# A nanobody against D-fructose-6-phosphate amidotransferase

Target, D-fructose-6-phosphate amidotransferase from Pseudomonadota (possibly one domain of it): MAAYVIAEVNVTEPKSYEEYRKLVPATLEKHGGRFLVRGGAVETKEGGWAPARIVVLEFSSMAQARNWYHSPEYQQALAIRLKTADSKVIFVEGA

Starting nanobody: EVQLVESGGGLVQPGGSLRLSCAASDYLFRAFFTGWYRQAPGKGREFVAAIFRSGSTDYADSVKGRFTISRDNSKNTVYLQMNSLRAEDTAVYYCAALSALGDPRLYWGQGTQVTVSS

The site is a helical surface running from Ala63 to Lys83 of the target. Target His70 meets the nanobody's Tyr37, Phe47, Phe52 and Asp58, while target Gln75, Leu78, Ala79, Leu82 and Lys83 face the CDR1 and CDR3 loops. Numbering is sequential along each chain and follows no antibody scheme.

All structures and binding outcomes here come from computation, and none has been measured. Each mutant carries one replacement in the nanobody and is compared with the best design so far, initially the starting sequence.

## The CDR loops along the helices

Q: What does isoleucine in place of Leu98, in CDR3, do?

A: Predicted affinity is higher, and this mutant becomes the best design so far. Leucine lies against target Leu78, Ala79 and Leu82, whereas isoleucine rests on Gln75 and Gln76 in a shifted pose. The nanobody's Phe32 gains target Gln75 and Ala79, though some packing on target His70 and Arg66 is lost. Branching nearer the backbone may let the loop sit better against the helix.

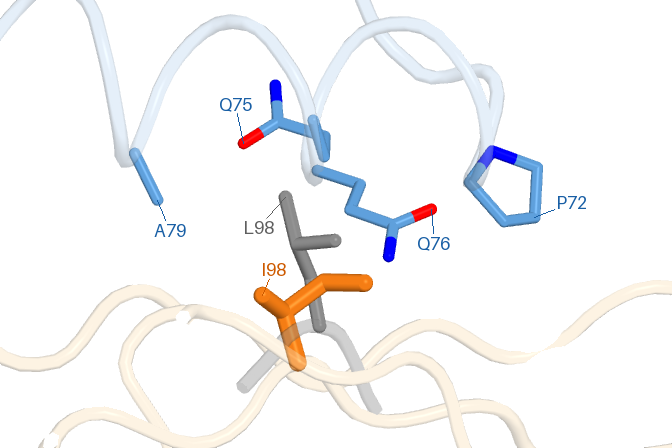
Isoleucine (orange) in place of Leu98 (gray), with target Pro72, Gln75, Gln76 and Ala79 (blue) and the old binder laid onto the new pose. These views use one predicted model apiece and draw its polar contacts as dashes; the text follows the consensus of the predictions, so the two can differ.

Q: How does histidine in place of Asp58, in CDR2, fare?

A: It is computed to be unfavorable. Aspartate hydrogen-bonds to target His70, while histidine only packs against it. Losing that bond, the negative charge or both may explain the drop.

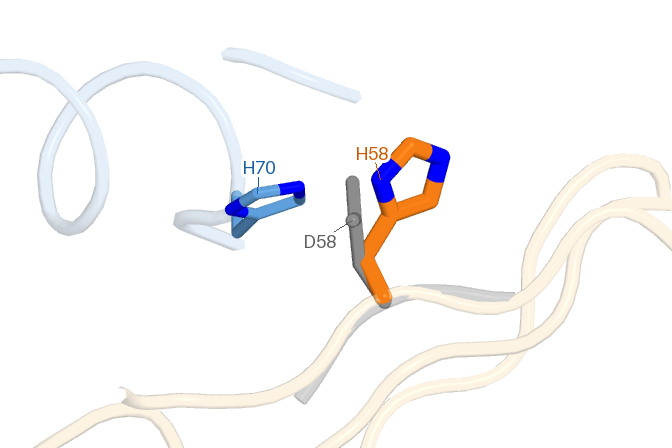
Histidine in place of Asp58, with target His70.

Q: What about histidine in place of Phe32, in CDR1?

A: Predicted affinity is about the same, so Phe32 stays. Phenylalanine covers target Gln75, Leu78, Ala79 and Leu82. Histidine keeps Leu78 and Ala79, gives up Leu82, and hydrogen-bonds to the side chain and backbone of Gln75. The polar gains seem to offset the lost nonpolar contact.

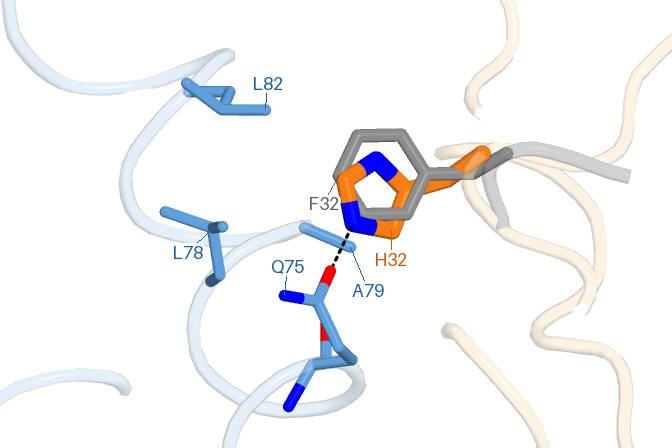
Histidine in place of Phe32, with target Gln75, Leu78, Ala79 and Leu82.

Q: What happens with tyrosine in place of Asp58?

A: Predicted affinity is much lower. The mutant cannot be placed reliably on the target, so its contacts are unknown. A large neutral ring may fit poorly where the small aspartate bonds to target His70.

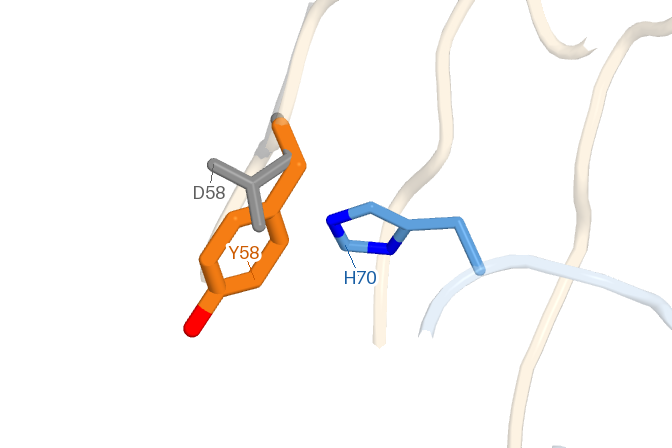
Tyrosine in place of Asp58, with target His70.

Q: How does isoleucine in place of Pro104, in CDR3, compare?

A: This replacement is computed to be unfavorable. Isoleucine keeps proline's packing on target Ala79 and Ile80 and adds Lys83, but the backbone hydrogen bond to target Gln76 disappears. So does the one from the nanobody's Gly102 to target Lys83. Proline's rigid ring may hold the loop in a shape that suits the helix.

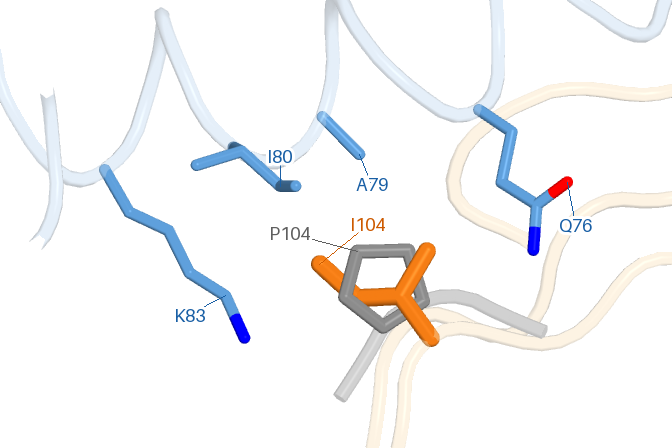
Isoleucine in place of Pro104, with target Gln76, Ala79, Ile80 and Lys83.

Q: And proline in place of Asp103, one position earlier?

A: The replacement is computed to be roughly neutral and is not kept. In the current pose neither residue holds a lasting contact with the target. The nanobody's Phe32 slips off target Gln75 at no evident cost.

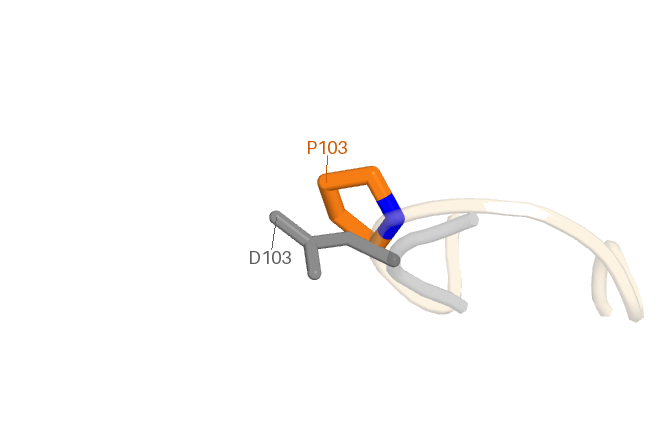
Proline in place of Asp103, with no target residue near enough to draw.

Q: What does asparagine in place of Asp58 do?

A: It gives a lower predicted affinity. Asparagine keeps both the hydrogen bond and the packing with target His70, so these contacts do not explain the result. Phe32 loses target Gln75, but that also happens in the neutral Pro103 mutant. The missing negative charge is a plausible cause, since the two side chains are nearly the same size.

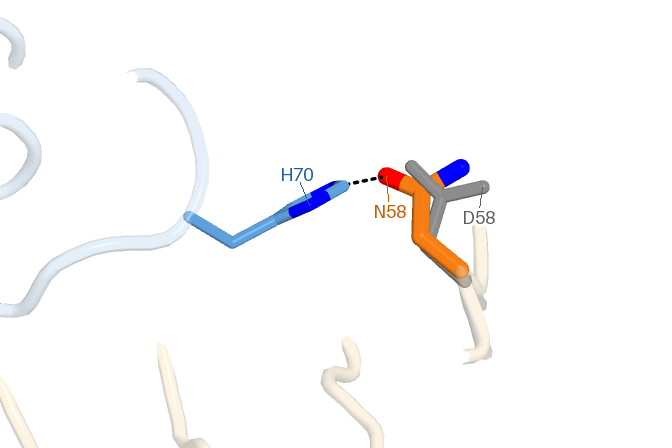
Asparagine in place of Asp58, with target His70.

Q: How does histidine in place of Gly102, in CDR3, fare?

A: Predicted affinity is essentially unchanged, and Gly102 stays. Both residues hydrogen-bond to target Lys83 through their backbone, which needs no particular side chain. The nanobody's Leu101 adds a backbone bond to Lys83 and its Phe32 loses target Gln75, with no net effect.

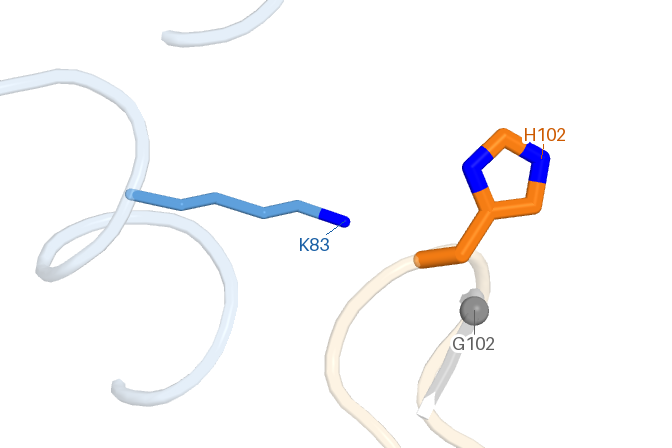
Histidine in place of Gly102, with target Lys83.

## Around target His70 and Gln75

Q: What follows from tyrosine in place of Phe33, in CDR1?

A: It is computed to be favorable, making this mutant the best design so far. Phenylalanine touches only target Gln75. Tyrosine keeps that contact and also packs against and hydrogen-bonds to target His70, so the added hydroxyl probably helps. The pose shifts too: the nanobody's Tyr37 and Phe52 return to His70 and Ile98 reaches target Leu78, while Phe32 leaves target Gln75, Leu78 and Ala79.

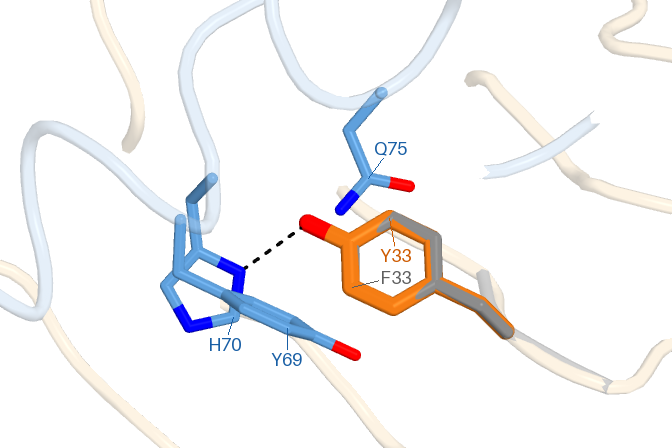
Tyrosine in place of Phe33, with target Tyr69, His70 and Gln75 and the old binder laid onto the new pose.

Q: What about tryptophan in place of Tyr33?

A: Predicted affinity is far lower. Tryptophan still leans on target Gln75 but has neither the bond nor the packing with His70. The nanobody's Phe52 also loses His70, and a salt bridge that Asp103 makes to target Lys83 in the tyrosine design breaks. New packing on target Ile80 and Lys83 does not compensate. The double ring may be too bulky here, and it lacks a hydroxyl.

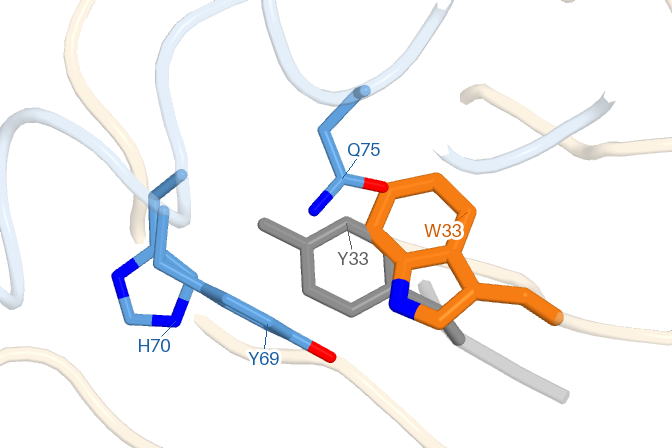
Tryptophan in place of Tyr33, with target Tyr69, His70 and Gln75.

Q: How does serine in place of Leu106, in CDR3, compare?

A: It is computed to be strongly unfavorable. Leucine lies across target Gln75 and Gln76, while serine only grazes Pro72 and Gln76. The pose moves: the nanobody's Phe32 takes over target Leu78 and Ala79 from Ile98, and Asp103 loses its salt bridge to target Lys83. Leucine's nonpolar bulk probably helps seat CDR3 on the helix.

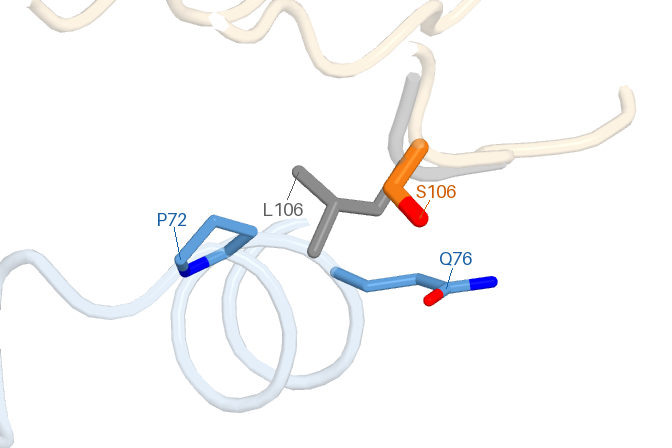
Serine in place of Leu106, with target Pro72 and Gln76 and the old binder laid onto the new pose.

Q: What does threonine in place of Tyr33 do?

A: Predicted affinity is higher, and the mutant takes over as the best design so far. Threonine gives up tyrosine's contacts with target His70 and hydrogen-bonds to Gln75 instead. The nanobody's Ala50 now meets His70, Asp58 packs on target Arg66 again, and Phe32 regains target Leu78. A small side chain with a hydroxyl may supply a polar bond while letting its neighbors close in.

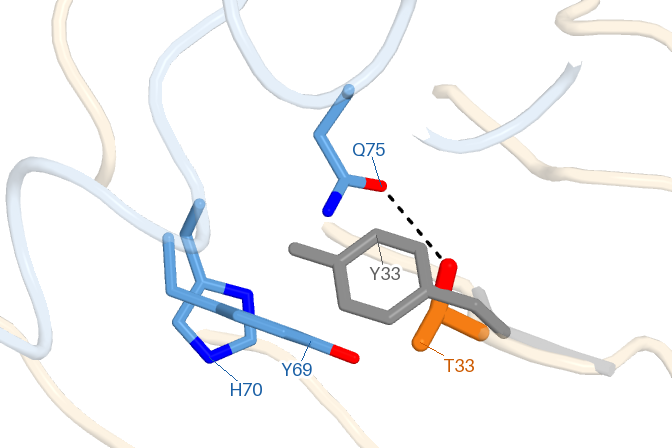
Threonine in place of Tyr33, with target Tyr69, His70 and Gln75.

Q: What happens with arginine in place of Asp58?

A: Much lower affinity is predicted, and no dependable pose emerges. In the best design so far, aspartate forms a salt bridge with target Arg66 as well as its hydrogen bond to His70. Arginine would put a long, positive side chain beside Arg66, and repulsion is a likely cause.

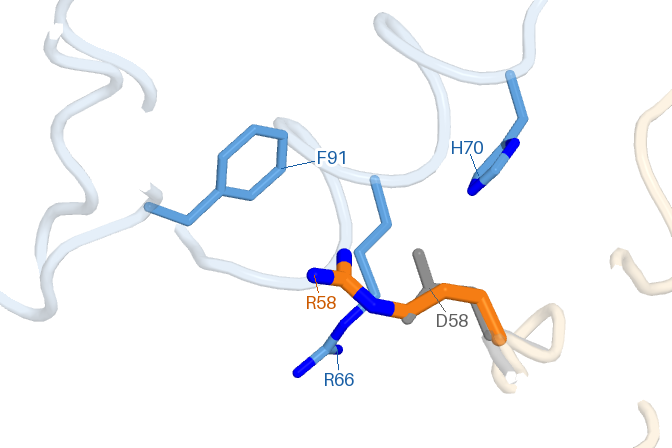
Arginine in place of Asp58, with target Arg66, His70 and Phe91 and the mutant laid onto the earlier design's pose.

## Along CDR2 and CDR3

Q: And arginine in place of Tyr59, next along CDR2?

A: Predicted affinity hardly moves, and Tyr59 stays. Tyrosine only brushes target Arg66, and arginine makes no persistent contact. The positive charge is probably tolerated because this position lies at the rim of the interface.

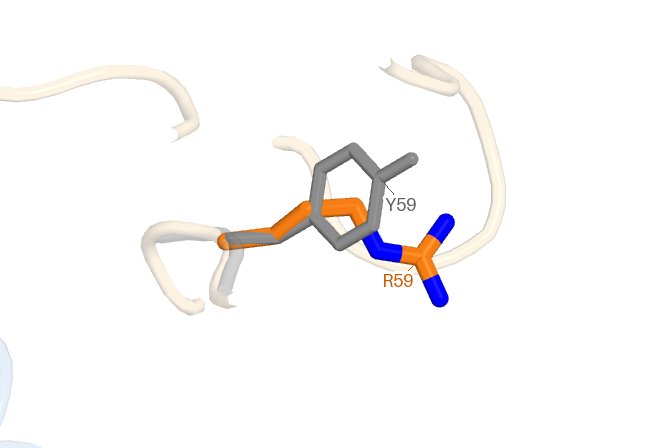
Arginine in place of Tyr59, with no target residue near enough to draw.

Q: How does aspartate in place of Pro104 fare?

A: The replacement is computed to be very unfavorable, and the mutant's position on the target is uncertain. Proline by now rests on target Leu82 and Lys83. Although aspartate could in principle pair with the lysine, it removes a nonpolar contact and, like isoleucine, may loosen the loop.

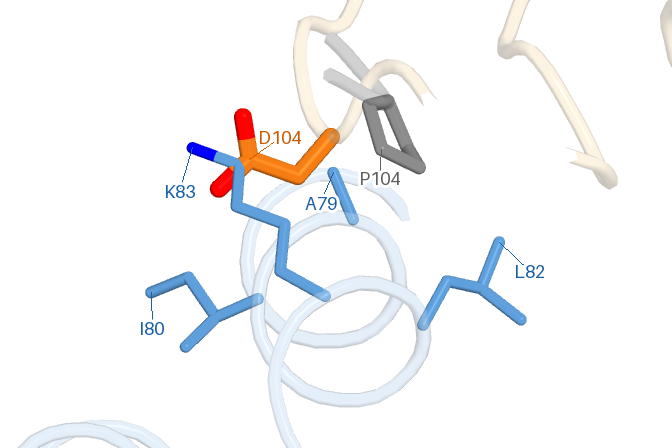
Aspartate in place of Pro104, with target Ala79, Ile80, Leu82 and Lys83 and the mutant laid onto the earlier design's pose.

Q: What does serine in place of Leu101, in CDR3, do?

A: It leaves predicted affinity about where it was and is not kept. Neither side chain stays in touch with the target, which probably explains why the same exchange matters so much less here than at position 106.

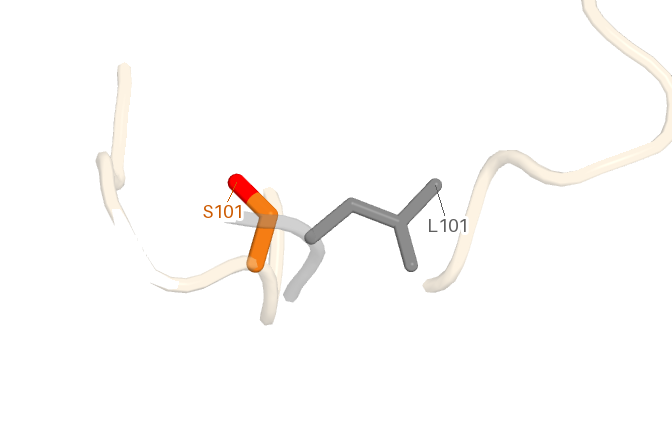
Serine in place of Leu101, with no target residue near enough to draw.

Q: What about lysine in place of Arg105, in CDR3?

A: This is computed to be about neutral, so Arg105 stays. Both side chains are long and positive, and both make only glancing contact with target Ala79.

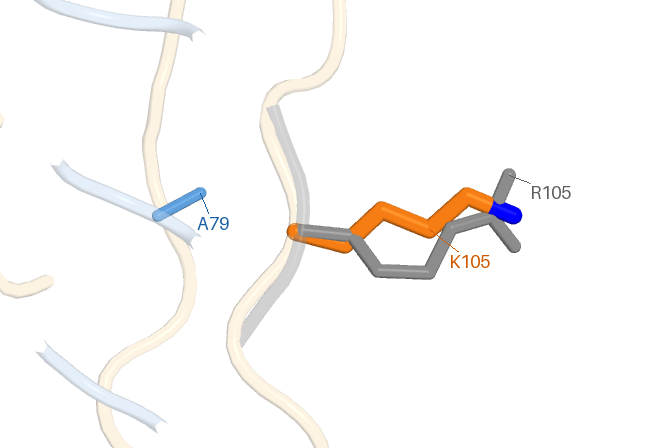
Lysine in place of Arg105, with target Ala79.

## What this target wants from a binder

The best design overall carries isoleucine in place of Leu98 and threonine in place of Phe33. Its predicted affinity is far higher than that of the starting nanobody, and its interface is modelled with confidence.

Final nanobody: EVQLVESGGGLVQPGGSLRLSCAASDYLFRAFTTGWYRQAPGKGREFVAAIFRSGSTDYADSVKGRFTISRDNSKNTVYLQMNSLRAEDTAVYYCAAISALGDPRLYWGQGTQVTVSS

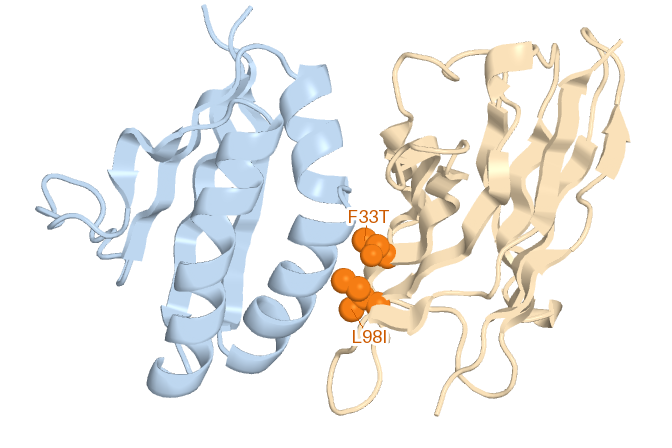
The whole final complex, with the target pale blue, the binder pale orange and the side chains that differ from the start as orange spheres.

Near target Arg66 and His70, the predictions favor a small, negative side chain at nanobody position 58, where aspartate outperforms asparagine, histidine, tyrosine and arginine. The nanobody's Tyr37, Phe47, Ala50 and Phe52 surround His70, and Trp108 covers target Pro72, though none of these is varied. At position 33 the predictions favor a hydroxyl, best on a small threonine that bonds to target Gln75.

Along the helix from target Gln75 to Lys83, they favor nonpolar side chains in CDR3: isoleucine at 98, proline at 104 and leucine at 106. Phenylalanine and histidine serve about equally at 32. Positions 59, 101, 102, 103 and 105 each tolerate the one replacement tried, although 103 is tested only in a pose without its salt bridge to target Lys83.

The predictions argue against removing the negative charge at 58 or adding bulk there, and against tryptophan at 33, isoleucine or aspartate at 104, and serine at 106.